# Fitting a minibinder to the side of a helical bundle

The target, a four helix bundle protein from Cytophagales, posed a problem of mixed chemistry. Its site was mostly helical, with leucines and alanines lying among glutamates, lysines and histidines. Burying nonpolar surface generally favors association, whereas stripping water from a charged group is costly unless a partner takes its place. A binder had to manage both.

Target sequence: MWDDFEENEEEDESEFDPKAHRDQIYAHPLMKKANEIVSLTHALVGSLDEARKELYGGMMMEDAMIMSAKFAGAEGVNDYIHKMENATIMKVHARHLNSMTYQLAMEETHAEEHLNLLREAIEEFKILFVAWVKGFDSQDRYDDGWGLFV

The starting design was a 91-residue minibinder: LKDELIDIYKNTPQPLIILKLYDAVKDVPPKEAIKALSELYKKAKKDGNDFIAEIIEAVLEREIRKVAPELLETDDYSDEKIEEIVKEVLN

The predicted pose of the binder on its target:
Amino acid sequence: MWDDFEENEEEDESEFDPKAHRDQIYAHPLMKKANEIVSLTHALVGSLDEARKELYGGMMMEDAMIMSAKFAGAEGVNDYIHKMENATIMKVHARHLNSMTYQLAMEETHAEEHLNLLREAIEEFKILFVAWVKGFDSQDRYDDGWGLFV
Amino acid sequence: LKDELIDIYKNTPQPLIILKLYDAVKDVPPKEAIKALSELYKKAKKDGNDFIAEIIEAVLEREIRKVAPELLETDDYSDEKIEEIVKEVLN
């Protein structure tokens, strides 16, 4: 088992351990919720007719996958500004994916209870997301010169 | 319920498994669903089917949240913690 600067393993006497840090990222509740959202999105997209798959499917799958990818990106940097940048991208794509569930409802593509599974997962993600963002250290900054989060 | 979940696991195209599992347990008492889903989770892990095991875990957590959401408020993300939570809910 390996960990990064929080390994302590757990330990324990461990120094930074990139594999253990990666394992902790993938076990994190926010990552697990993002993966549930990918699975639900995949199920909804997979049951669409071919025309709607072409119109919406790629976009919806990209939204879902970006949420997990940018969580990993934020956990791979120490800098508040870059963490907030990754978090902002996650938020934008979560909102768009949620909006797509209402587009699908209007087109009557799925049972409302199935669309609600994805909406509820996104709401749970938001709760975890808010707690996660509160843990960022706003004093650990590297100003990249673009003027955001400064 | 157990036989139905095993059928879903073995015979459903992977993208549809999460919805089929949800539909199978939605009208079942949560503790009965938790017991059956936990057994299916263990089967998926034993089979080396980690991706499907993660899907089962997501459905299992939804059922646990119905009866004991406080047990899901934890920093421990391990499979061992999930088993402890299931044991506590079923006791």

All structures here were generated by a model, and the effects on binding were predicted from those structures rather than measured. Each variant was made from, and compared with, the running best. Mutations always refer to the binder.

## 1. L16Y

L16Y, in helix 2, was expected to leave affinity about the same. The leucine had only grazed target A43, while the tyrosine lay against target G46 and S47 and hydrogen-bonded to the G46 backbone. Meanwhile, binder Y77 lost contact with target A27 and H28, so gains and losses may have cancelled. The starting design remained the running best.

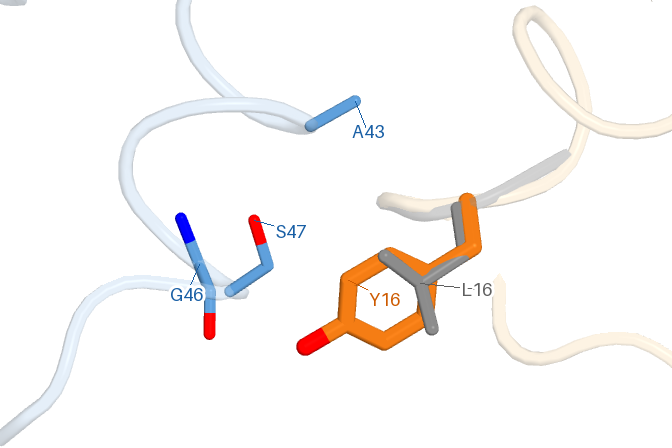
L16Y beside target A43, G46 and S47, with the old side chain gray, the new one orange and target residues blue. In every panel, a dashed line is a polar contact in that particular model; a bond that most other predictions lack is treated as absent in the text.

## 2. Y77F

The loop mutation Y77F was expected to enhance affinity. The tyrosine had rested against target A27, H28 and P29. The phenylalanine, lacking the hydroxyl, met target P29 and K32, and its backbone hydrogen-bonded to that of A27. Binder E61 also gained a salt bridge to target K33, despite approaching the like charge of target E36. A better-seated loop and the new charge pair plausibly contributed, and Y77F was carried forward.

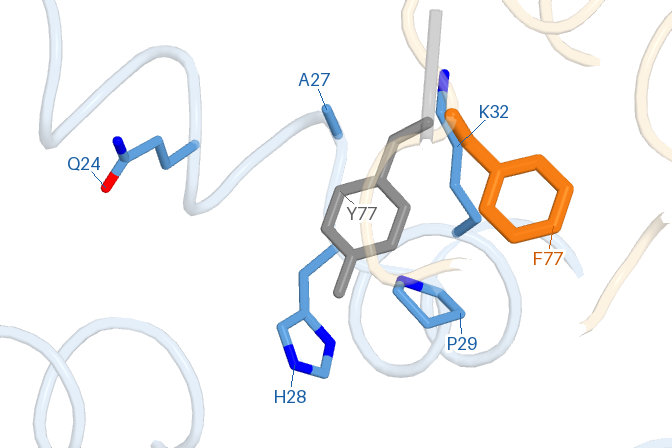
Y77F with target Q24, A27, H28, P29 and K32.

## 3. Y22I + D23N

Combining Y22I + D23N in helix 2 was expected to reduce affinity greatly. Binder Y22 had covered target L117, and D23 had hydrogen-bonded to target H114 while sitting near the negative E113. Asparagine might in principle have eased that repulsion, but the variant could not be placed reliably on the target. Neither mutation could be blamed individually, and both were dropped.

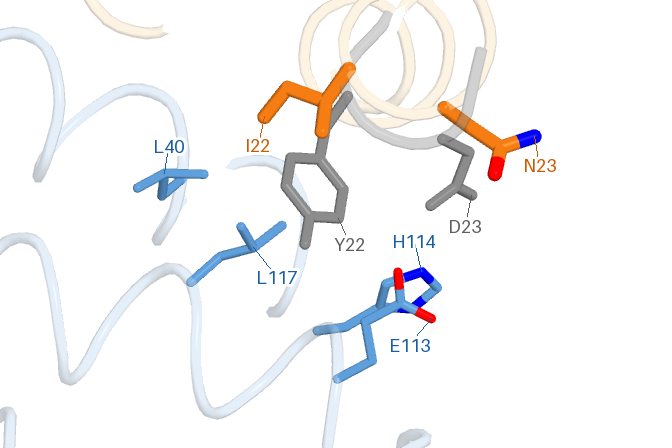
Y22I + D23N with target L40, E113, H114 and L117.

## 4. I18L

For I18L, also in helix 2, a large reduction in affinity was expected. Both isomers touched target S39 and L40, so the local contacts explained little. Elsewhere, binder L16 reached target S47 and binder F51 reached target H42, but the E61 bridge to target K33 disappeared. Binder R62 also lost its salt bridge to target E36 and its hydrogen bond to the L117 backbone. Moving the side-chain branch may have shifted the whole binder. Isoleucine stayed.

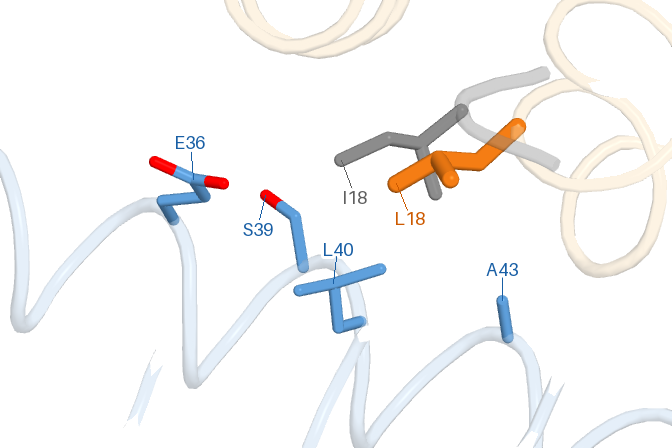
I18L near target E36, S39, L40 and A43.

## 5. I18V

I18V was expected to reduce affinity. Valine, branched like isoleucine but one carbon shorter, kept target L40 and lost S39. Binder K26 settled against target E113, but the E61 bridge to target K33 again broke. Together with the leucine result, this suggested that position 18 needed both the reach and the branching of isoleucine, which was retained.

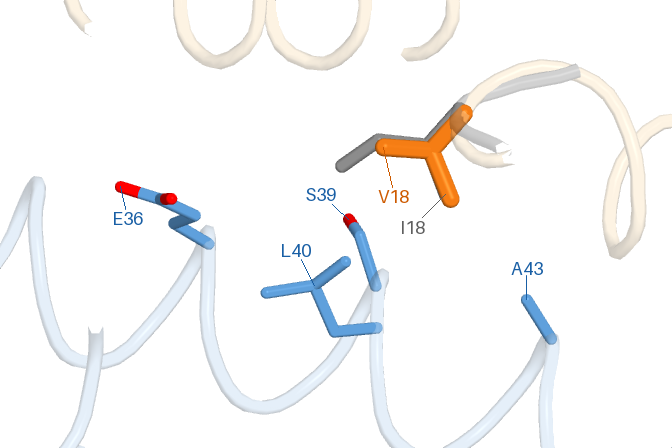
I18V near target E36, S39, L40 and A43.

## 6. K26Y

With K26Y in helix 2, affinity was expected to fall. The lysine had formed a salt bridge with target E113, whereas the neutral tyrosine found no lasting partner. Binder R62 also lost its hydrogen bond to the backbone of target L117. This acidic spot apparently suited a positive charge, and the mutation was discarded.

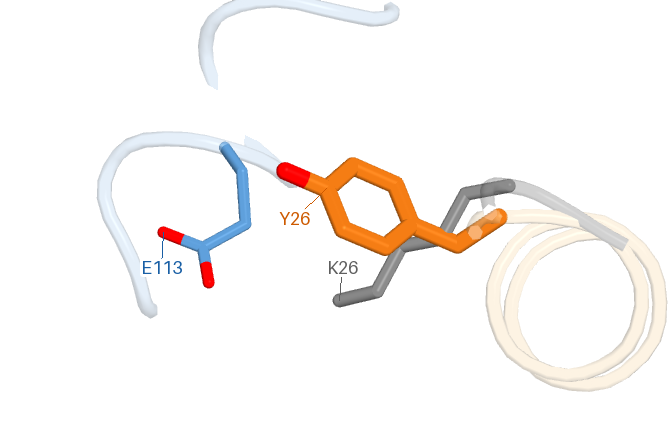
K26Y opposite target E113.

## 7. L19F

Enhanced affinity was expected from L19F in helix 2. The leucine had touched target A43 and H114. The phenylalanine kept both and extended to target L40, L44 and L117, while binder K26 drew against target E113. The broad ring probably filled a largely nonpolar hollow that leucine had only partly occupied. This variant became the running best.

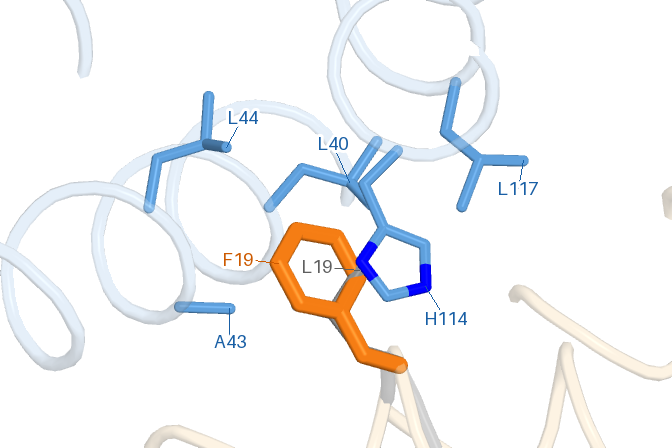
L19F among target L40, A43, L44, H114 and L117.

## 8. I17F

I17F was expected to make little difference to affinity. Although position 17 lay in helix 2 close to interface residues, neither side chain made sustained contact with the target. The larger ring apparently had nothing there to cover, and the running best was unchanged.

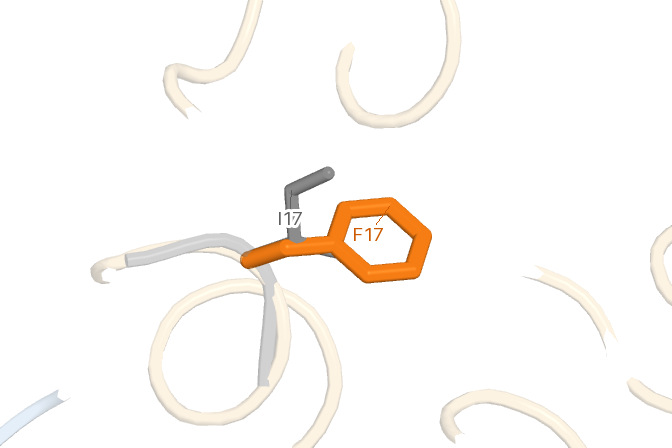
I17F, with no target residue close enough to be drawn.

## 9. F19V + Y22D

The helix 2 pair F19V + Y22D was expected to reduce affinity sharply. Binder F19 had filled the leucine-lined hollow, and Y22 had lain against target E113 and L117. No dependable binding arrangement emerged for the variant. Valine would cover less of the hollow, and aspartate would bring negative charge near E113, but these possible costs could not be separated. Both rings were kept.

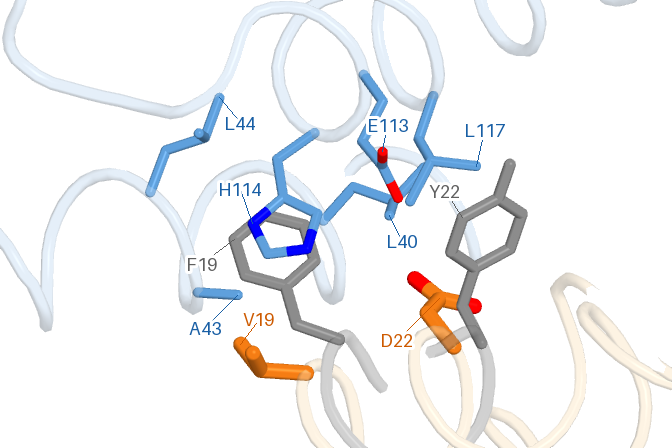
F19V + Y22D laid onto the earlier design's pose, with target L40, A43, L44, E113, H114 and L117.

## 10. D75N + F77Y

Together, the loop mutations D75N + F77Y were expected to enhance affinity. Binder D75 had only skimmed target A27, H28 and P29, whereas the neutral asparagine nestled against H28. The restored tyrosine kept the phenylalanine's contacts with target A27, P29 and K32, so that arrangement did not require removing the hydroxyl.

Farther away, binder Y22 gained a hydrogen bond to target E36 and contact with L40, while binder R65 stopped pressing against target E124. A closer loop fit may have helped, but neither mutation was tested alone in this background. Both were carried forward.

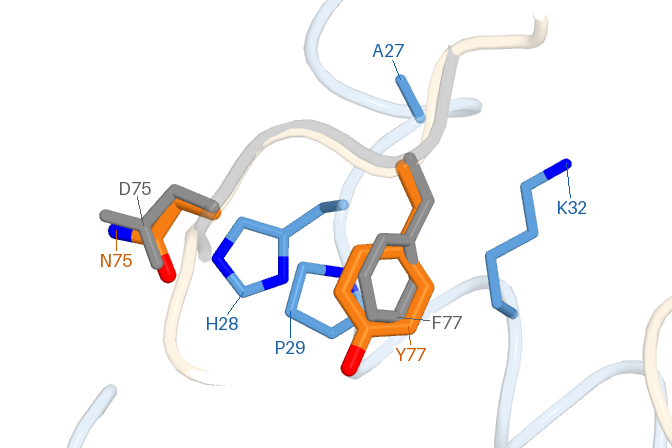
D75N + F77Y with target A27, H28, P29 and K32.

## 11. Y22R

A steep drop in affinity was expected for Y22R. The tyrosine had offered its ring to target L40 and L117 and its hydroxyl to E36. Arginine might seem a good match for nearby glutamates, yet the model found no convincing placement for the variant. A flexible, charged side chain was probably a poor cover for the leucines. Tyrosine stayed.

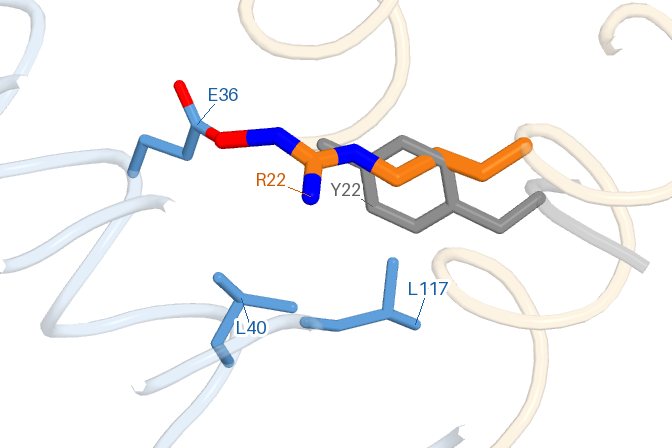
Y22R near target E36, L40 and L117.

## 12. R62Y

R62Y, in helix 4, was expected to reduce affinity substantially. The arginine had bridged target E36 and E120, hydrogen-bonded to the L117 backbone and lain against that leucine. Tyrosine preserved only the nonpolar contact. Binder Y22 also lost target E36 and L40, and binder E54 lost packing against target N35. The arginine seemed to tie two target helices to the binder, and it was retained.

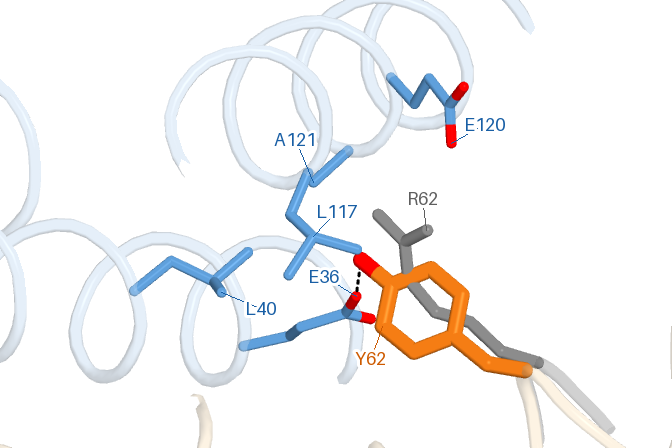
R62Y with target E36, L40, L117, E120 and A121.

## 13. I17F

I17F, now in the background containing N75 and Y77, was expected to enhance affinity. Position 17 still had no stable contact with the target, but binder P15 gained packing against target A43, and binder R65 against target E124. The contacts did not explain why the outcome differed from variant 8, although an indirect adjustment of the binder was possible. This variant became the running best.

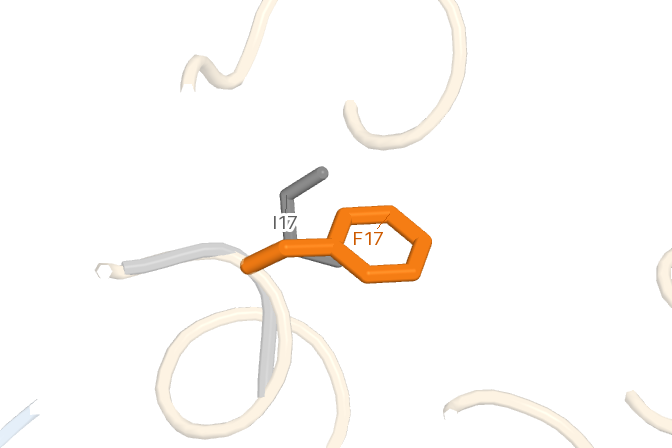
I17F in the later background, again with no target residue near enough to draw.

## 14. A58V

Affinity was expected to fall steeply with A58V in helix 4. Both side chains touched target E36, but the variant lost the binder's P15 contact with target A43, its E54 hydrogen bond to target N35 and its E61 bridge to target K33. Binder R65 also approached the like-charged K33. Valine's extra methyl groups may have wedged the helices apart, so alanine stayed.

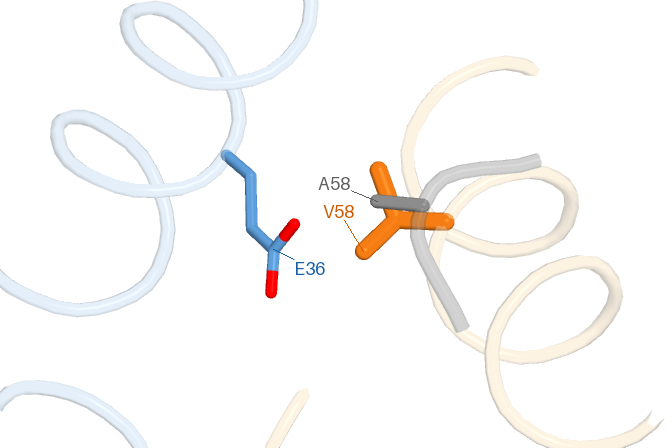
A58V against target E36.

## 15. K26R + E61F

K26R + E61F, spanning helices 2 and 4, was expected to reduce affinity markedly. Arginine preserved the salt bridge to target E113. Phenylalanine leaned against target K32, giving up both the glutamate's bridge to K33 and its unfavorable proximity to E36. Binder R65 moved near target K33, and binder N75 left target H28. The lost charge pair was a plausible cause, though neither mutation was isolated. Neither was kept.

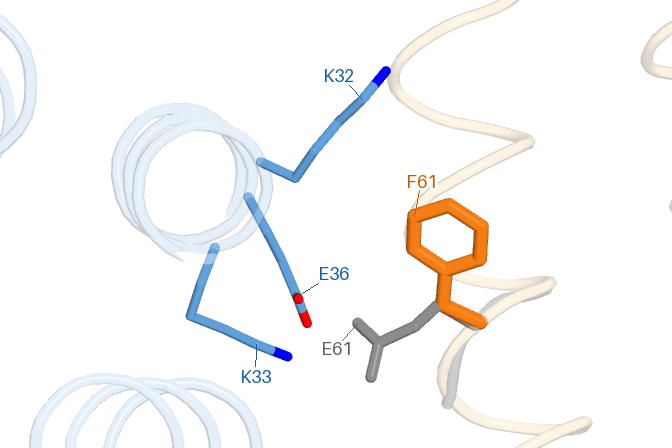
E61F with target K32, K33 and E36.

## The final design

Variant 13 was the best overall, with a confidently modelled interface and a large expected gain in affinity over the start. It carried I17F + L19F + D75N, position 77 having returned to tyrosine.

Final sequence: LKDELIDIYKNTPQPLFIFKLYDAVKDVPPKEAIKALSELYKKAKKDGNDFIAEIIEAVLEREIRKVAPELLETNDYSDEKIEEIVKEVLN

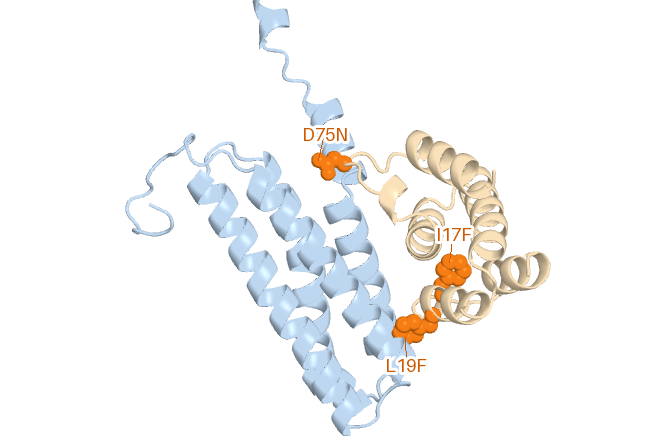
The final complex, with the target pale blue, the binder pale orange and side chains that differ from the start as orange spheres.

## What this target wants from a binder

The predictions favored a closely fitted nonpolar center on binder helix 2: isoleucine at 18 against target S39 and L40, phenylalanine at 19 in the leucine-lined hollow, and tyrosine at 22 over target L117.

Around that center, they favored complementary charges: arginine at binder position 62 between target E36 and E120, a positive residue at 26 facing target E113, and probably glutamate at 61 facing target K33. Position 58 did better with a small alanine. In the loop, either ring at 77 met target P29 and K32, with asparagine at 75 and tyrosine at 77 favored as a pair. The benefit of phenylalanine at 17 depended on the background and seemed indirect.

The predictions disfavored reshaping position 18, putting charge at 22, enlarging 58 and trading salt bridges for aromatic rings. Even mutations that looked conservative could preserve their own contacts while disturbing others across the interface.